Biochemist: A tryptophan sits on a strand at this site, with acidic residues nearby. The target is a HicB family antitoxin from Eubacteriales, and the binder is a nanobody, numbered sequentially along its chain.

Target: MDKLYYPAIMHPEDEGGYSVWLHDVSGCISQGETLPEAVENIKDALGLYYEDAAEGKSTLPAPSAPNGAELESGEFVVMIEFSPSEYLKASSTKAVKKTLSIPAWLNNMAEAQQLNFSAVLQSALVERLNAGLSE

Starting nanobody: EVQLVESGGGLVQPGGSLRLSCAASGRTDIIDSVGWFRQAPGKGRELVASIRVIRGKTYYPDSVEGRFTISRDNAKRMVYLQMNSLRAEDTAVYYCAALAPGPAGRPERYWGQGTQVTVSS

Predicted structure:
């Protein structure tokens, strides 16, 4: 499994709500008016940091253990689950066009059966990618 | 370091409108969110609108929902608060605040000086 667990430090604010940052990812901060919102928002911020790392603009640090953070009074740690593969699937929902070549005999048979090329391709890619994660 | 300057406050009649502006300077590239807060005399500061830089997600408390709108213009490094249907209870000093990493990497709020909004009949 490609799931990573980053310790996030939650800081309750005097005005209500929380500010939050990742212990291991410098500059990865956010906030929320409720704890669930703060968790959702810091996951979003981590996702953008991951996009920069995937593009080679930065490096995504490895998570550390939650007990390594120094906490101020009232602060607590929440572990943030992050999956690069699930993030990429969720963040890229728009279809893209691909120009591909296949053998004529295969094309003719597929057209004779009125197969949806896009649907077949998507299904096969998802299956292959899930098999890679499992194996 | 982030610096913020508010403008657009003033006197308005109940039911009227005002638009507040917040000019950001300094390290604006690291801002996570900008919020508008208000503080009436003898009361604590309360959030009235916020906008995240990431995806432009907004938040409003029930007291201003439907009446206040926050927006931003990245090119001008400006954040705006459009206040409509103003009421006497909206009278307060309005502050713009940005959430960004501080020197130690912890979130810090950077506050402007405030602008007075007075709603009176």
């Amino acid at each position: 499994m490609d799931k990573l667990y980053y310790p996030a430090i939650m800081h309750p604010e005097d005005e209500g709500g929380y500010s939050v940052w990742l212990h291991d990812v410098s500059g990865c901060i956010s906030q929320g008016e409720t704890l669930p919102e703060a968790v959702e928002n810091i996951k979003d911020a981590l996702g953008l940091y991951y996009e920069d790392a995937a593009e080679g603009k930065s490096t995504l640090p490895a998570p550390s253990a939650p007990n390594g953070a120094e906490l101020e009074s009232g602060e607590f740690v929440v572990m943030i689950e992050f999956s690069p593969s699930e993030y990429l699937k969720a963040s890229s929902t728009k279809a893209v066009k691909k120009t591909l070549s296949i053998p004529a005999w295969l094309n003719n048979m597929a057209e004779a059966q009125q197969l949806n090329f896009s649907a077949v391709l998507q299904s096969a890619l998802v299956e292959r990618l899930n098999a890679g994660l499992s194996e | 370091e982030v610096q913020l300057v508010e403008s657009g406050g003033g006197l308005v009649q109940p039911g009227g409108s005002l638009r507040l502006s917040c000019a950001a300077s300094g390290r604006t590239d690291i801002i996570d969110s900008v919020g508008w807060f208000r503080q009436a005399p003898g009361k604590g500061r309360e959030l009235v609108a916020s906008i995240r830089v990431i995806r432009g997600k907004t938040y409003y408390p029930d007291s201003v929902e439907g009446r206040f709108t926050i927006s931003r213009d990245n090119a001008k490094r400006m954040v705006y608060l459009q206040m409509n249907s103003l009421r006497a209870e909206d009278t307060a000093v309005y502050y713009c605040a940005a959430l960004a990493p501080g020197p130690a990497g912890r979130p810090e709020r950077y506050w402007g000086q405030g602008t007075q909004v007075t709603v009176s009949s």

Structural biologist: The structures and changes in binding are all computed, not measured. Each variant is built on the running best and compared with it.

Biochemist: In the model, does Asp32→Phe in the binder's CDR1 tighten or loosen the complex?

Structural biologist: It loosens it greatly. Asp32 rests against the target's Ile29 and Ser30. Phenylalanine may be too bulky there, but the variant has no reliable pose to explain the loss.

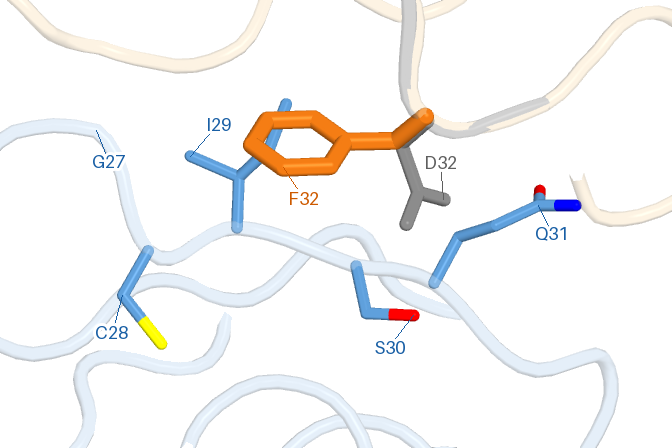
Asp32→Phe, laid onto the earlier pose near target Ile29 and Ser30, with the old side chain gray, the new one orange and target residues blue. Here and below, any dashes link polar atoms that lie close in one sampled model; some don't hold up in repeat predictions, and the text doesn't count them.

Biochemist: Is the predicted effect of Ile54→Asn, in CDR2, positive, negative or null?

Structural biologist: Essentially null. Isoleucine touches Ala45 and Leu48 on the target's helix, while asparagine reaches only Leu48. That hydrophobic packing seems to earn little.

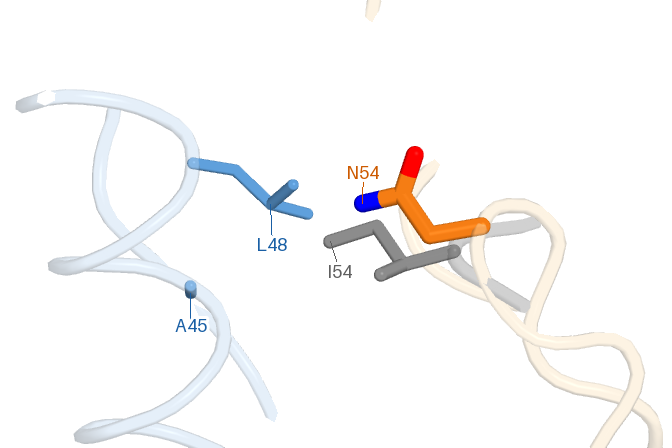
Ile54→Asn beside target Ala45 and Leu48.

Biochemist: True or false: Arg52→Tyr, also in CDR2, changes predicted binding very little.

Structural biologist: True. Arginine hydrogen-bonds to the target's Ser30 and Asn41 and forms a salt bridge with Asp44. Tyrosine gives these up to lean on target Gln31, which may compensate.

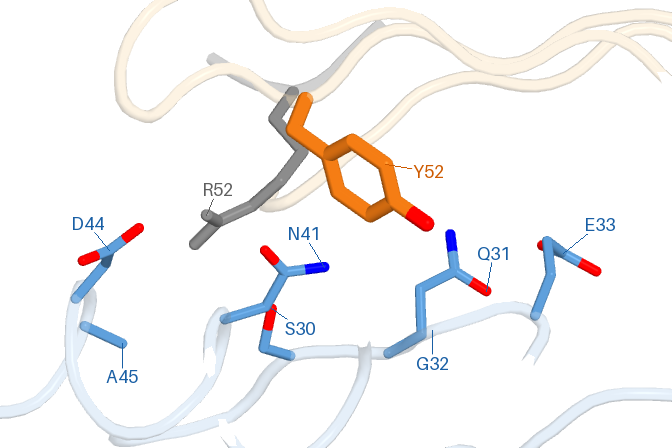
Arg52→Tyr among target Ser30, Gln31, Asn41 and Asp44.

Biochemist: Would Ile54→Ala be a predicted gain or loss?

Structural biologist: A large gain, making this the running best. Alanine only grazes the target's Leu48, and the binder's Arg52 and Arg55 now pack against target Asp44, though Arg52 loses a hydrogen bond to Asn41. Perhaps a side chain smaller than isoleucine or asparagine lets the loop settle closer.

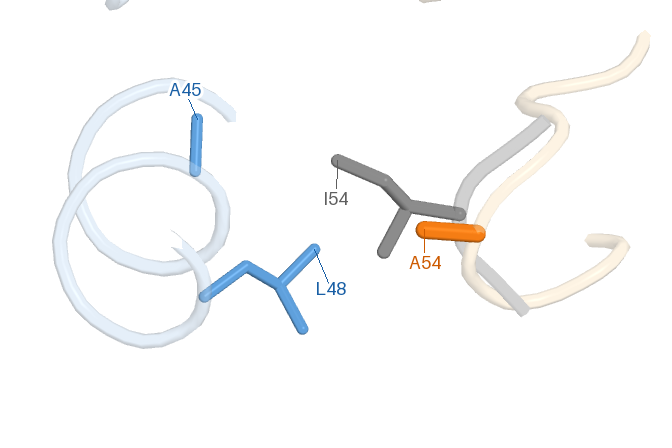
Ile54→Ala beside target Ala45 and Leu48.

Biochemist: How would Ser33→Phe/Tyr59→Phe, in CDR1 and CDR2, change modelled engagement?

Structural biologist: It weakens engagement. Ser33's hydrogen bond to the target's Gln31 gives way to packing, while position 59 still touches target Glu33. I suspect the lost bond, though the substitutions come together.

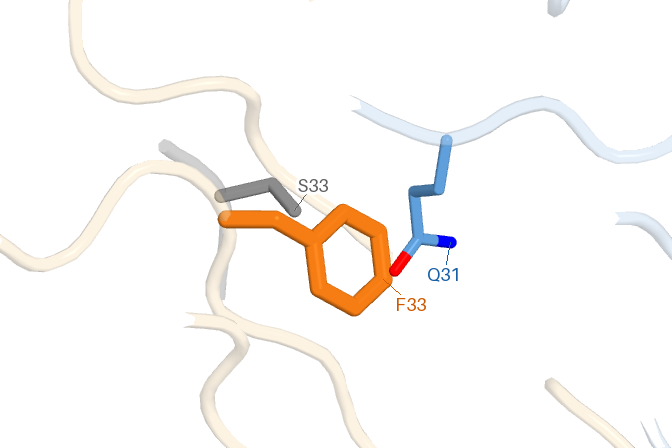
Ser33→Phe beside target Gln31.

Biochemist: Does Ser33→Phe/Gly56→Asp give better predicted affinity than the running best?

Structural biologist: No, about equal. The bond to target Gln31 goes again, as does binder Asp32's hold on target Ser30. Position 56, in CDR2, has no lasting target contact as either residue.

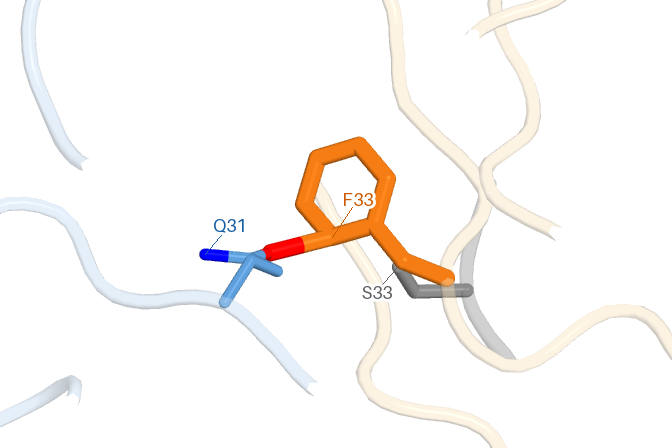
Ser33→Phe beside target Gln31, with the old binder laid onto the new pose.

Biochemist: Does Val34→Met in CDR1 tighten or loosen the modelled complex?

Structural biologist: Neither. Both side chains stay clear of the target, and a salt bridge gained between binder Arg109 and target Glu15 brings no evident benefit.

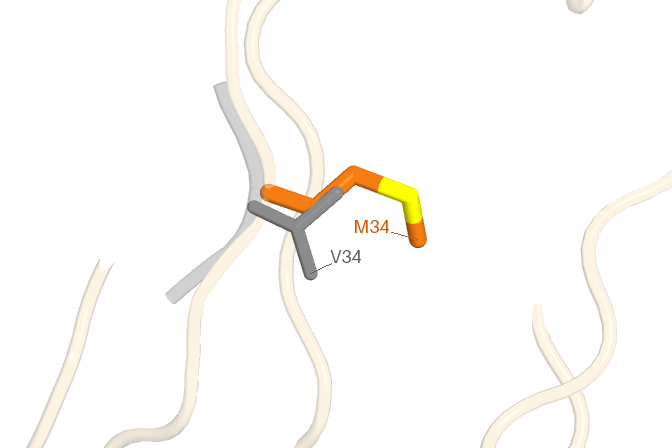
Val34→Met, with no target residue close enough to draw.

Biochemist: Is the computed effect of Ser33→Phe alone positive, negative or null?

Structural biologist: Negative. The ring lies against the target's Ser30 and Gln31 but cannot replace serine's hydrogen bond, and the binder's Asp32 and Arg52 lose their bonds to Ser30. Bulk seems to disturb this polar network. Asp56 may have offset that earlier, though its contacts don't show how.

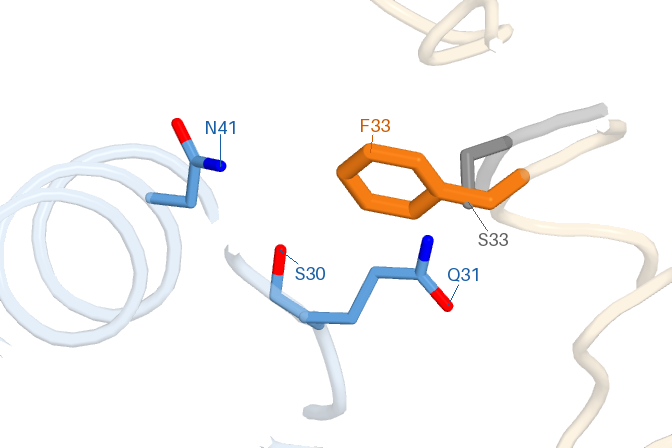
Ser33→Phe near target Ser30, Gln31 and Asn41.

Biochemist: True or false: Val34→Met/Ala54→Ile changes predicted binding very little.

Structural biologist: False; it deteriorates sharply. Isoleucine presses on the target's Asp44, Ala45 and Leu48, and both CDR2 arginines lose their packing on Asp44. Met34 was neutral alone, so isoleucine is the likely cause, despite touching more of the target.

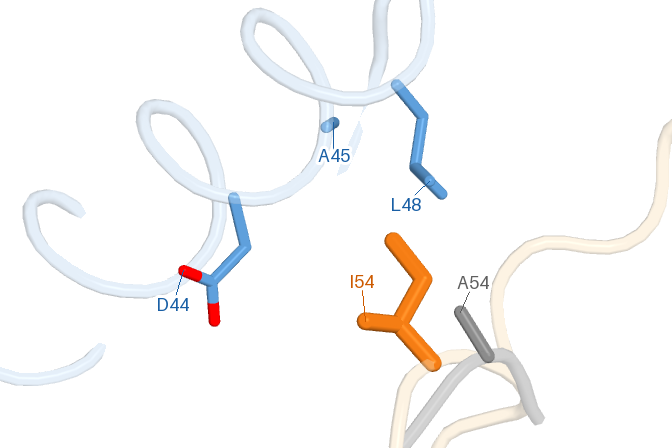
Ala54→Ile against target Asp44, Ala45 and Leu48.

Biochemist: Would Asp32→Asn/Arg55→Ala be a gain or a loss in the model?

Structural biologist: A large loss. Asparagine trades aspartate's hydrogen bond with target Ser30 for one to the Ile29 backbone. Alanine gives up Arg55's salt bridge to target Asp44 and hydrogen bond to Tyr87. Either change could be responsible.

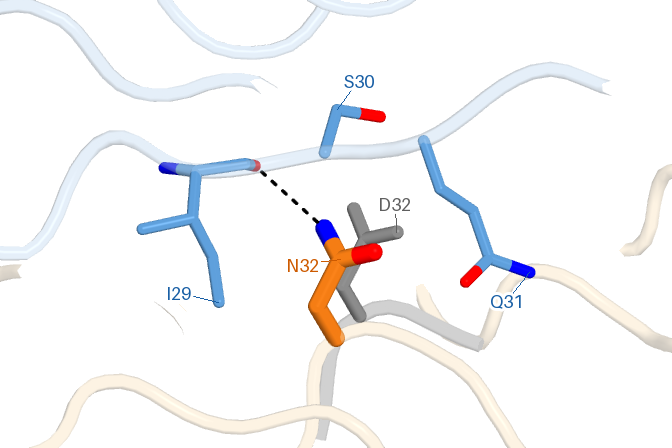
Asp32→Asn near target Ile29, Ser30 and Gln31.

Biochemist: How would Gly105→Met/Arg109→Ser, both in CDR3, change predicted engagement?

Structural biologist: It weakens it greatly, and the pose shifts. Glycine brushes the target's Trp21 and Ile29, whereas methionine lies against Ser26. Serine loses Arg109's hydrogen bond to target Gln31. I can't separate the added bulk from the lost bond.

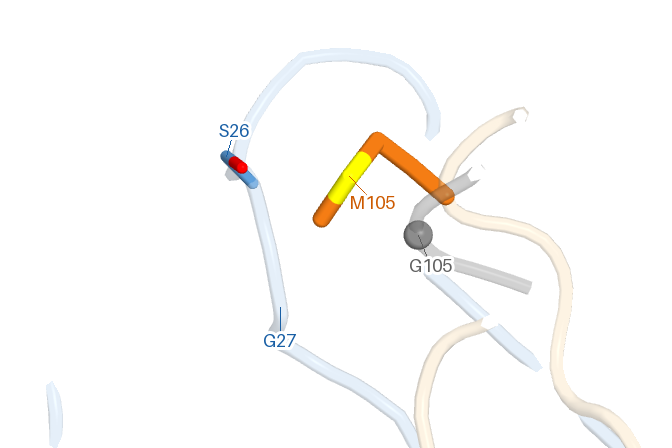
Gly105→Met near target Ser26 and Gly27.

Biochemist: Does Asp32→Thr give better predicted affinity?

Structural biologist: No, much poorer. Threonine still touches the target's Ile29 but loses Ser30, and binder Lys57 loses its salt bridge to target Glu40. Since even a small polar replacement is costly, aspartate's particular reach and charge probably matter.

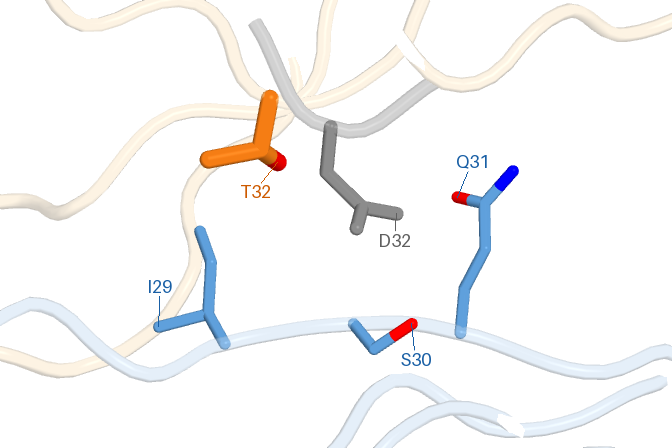
Asp32→Thr near target Ile29, Ser30 and Gln31.

Biochemist: In the model, does Arg106→Tyr in CDR3 tighten or loosen the complex?

Structural biologist: Neither. Tyrosine still packs against the target's Trp21 but lacks the salt bridges to Glu72 and Glu75. A new backbone hydrogen bond between binder Gly105 and target Gly27 may make up the difference.

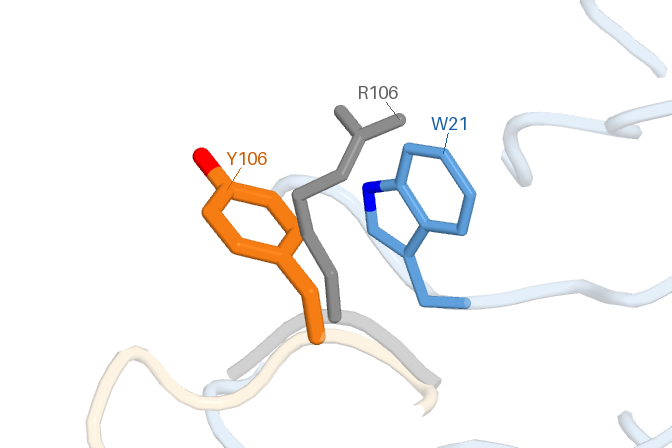
Arg106→Tyr beside target Trp21, with the old binder laid onto the new pose.

Biochemist: Is the expected effect of Asp32→Met/Arg52→Gln positive, negative or null?

Structural biologist: Strongly negative. Both hydrogen bonds to the target's Ser30 go, along with the salt bridge from position 52 to Asp44. Methionine keeps only target Ile29, and glutamine makes glancing contacts. Earlier variants cast suspicion on position 32, but glutamine may contribute.

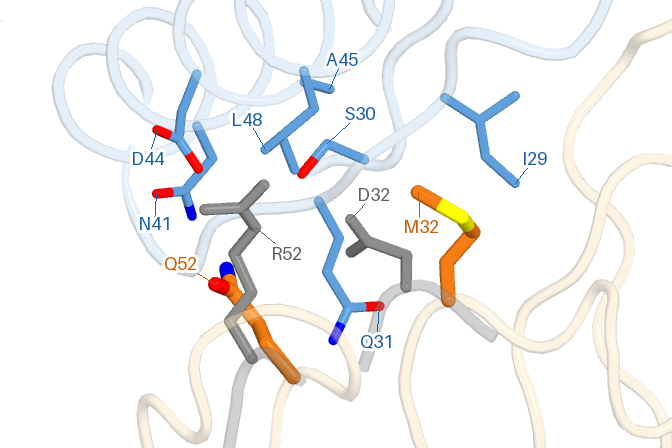
Asp32→Met/Arg52→Gln near target Ile29, Ser30, Asn41 and Asp44.

Biochemist: True or false: Ser33→Thr/Gly56→Asp changes computed binding very little.

Structural biologist: False; binding improves, and this becomes the running best. Threonine keeps the hydroxyl bond to the target's Gln31 and adds packing, plausibly through its methyl group, although binder Arg109 loses its own bond to Gln31. Asp56 has no stable target contact, yet it may have helped alongside Phe33, so neither substitution gets sole credit.

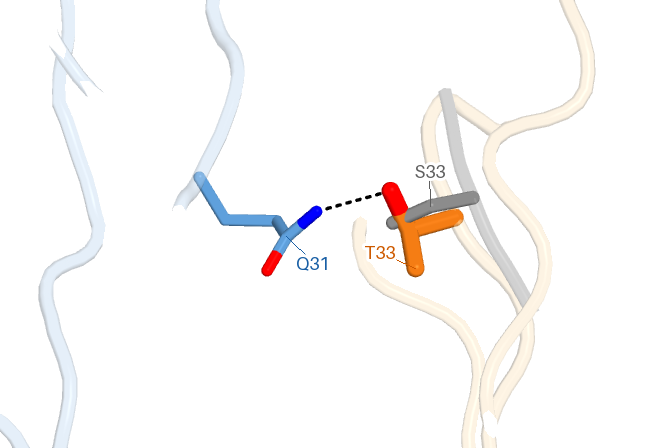
Ser33→Thr beside target Gln31.

Biochemist: Would Arg106→Val be a predicted gain or loss?

Structural biologist: Neither one. Valine keeps the contact with target Trp21 and drops the salt bridge to Glu75, while the backbone bond between binder Gly105 and target Gly27 appears again. The charge looks dispensable, as exposed salt bridges often are.

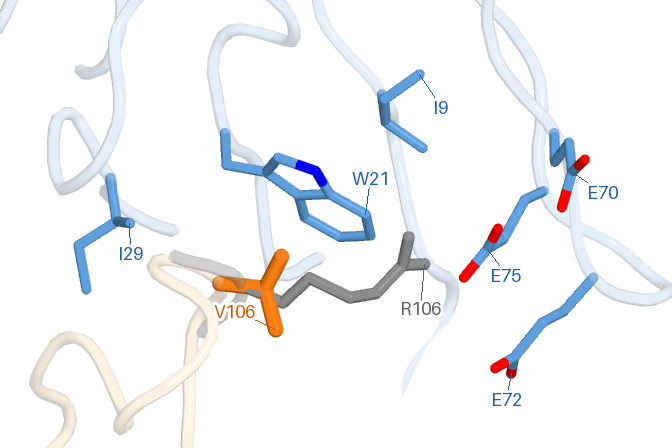
Arg106→Val near target Trp21, Glu72 and Glu75.

Biochemist: How would Arg55→Gly/Ala100→Thr change modelled engagement?

Structural biologist: It weakens it greatly. Glycine loses the salt bridge to the target's Asp44, while position 100 in CDR3 just skims target Ile29 either way. The binder's Asp32 and Thr33 also lose their hydrogen bonds to Ser30 and Gln31. Removing arginine is the likelier cause, but it is never tested alone.

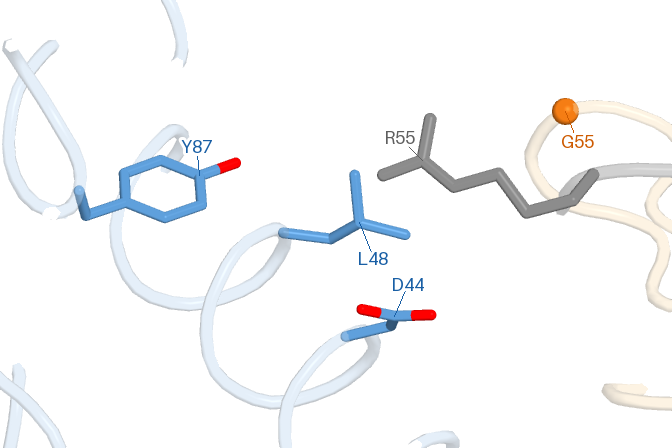
Arg55→Gly near target Asp44, Leu48 and Tyr87.

Biochemist: Which design comes out best overall?

Structural biologist: The one carrying Ser33→Thr/Ile54→Ala/Gly56→Asp. Its modelled interface is confident, and its predicted binding is far better than the starting nanobody's.

Final nanobody: EVQLVESGGGLVQPGGSLRLSCAASGRTDIIDTVGWFRQAPGKGRELVASIRVARDKTYYPDSVEGRFTISRDNAKRMVYLQMNSLRAEDTAVYYCAALAPGPAGRPERYWGQGTQVTVSS

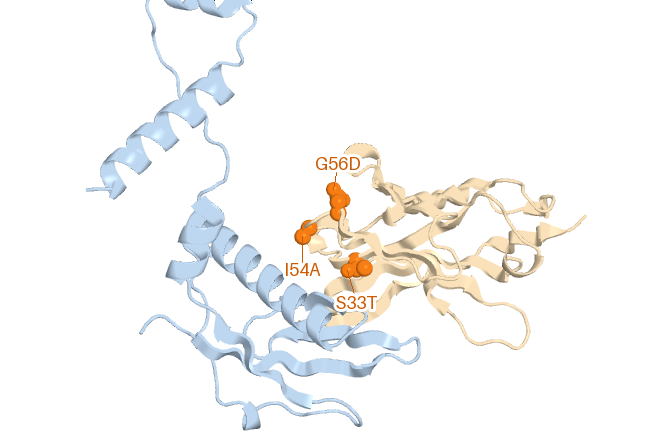
The final complex, with the target pale blue, the binder pale orange and the side chains that differ from the start as orange spheres.

Biochemist: So what does this target want from a binder?

Structural biologist: The predictions favor short polar side chains against its strand: aspartate at binder position 32 for target Ser30, and a small hydroxyl-bearing residue at 33 for Gln31. By the helix, they favor alanine at 54 and probably arginine at 55 to pair with target Asp44. Binder Arg52 links Ser30 to Asp44, though tyrosine was tolerated there in the starting design. Aspartate at 56 may help without touching the target.

In CDR3, Leu99, Pro101 and Pro107 cover the target's Ile29, with Pro107 also on Trp21, but none of the three is varied. Position 106 meets Trp21 as arginine, tyrosine or valine, with similar predicted binding. The model argues against replacing Asp32, putting phenylalanine at 33 or restoring isoleucine at 54. Less certainly, it disfavors removing Arg55 or combining bulk at 105 with the loss of Arg109.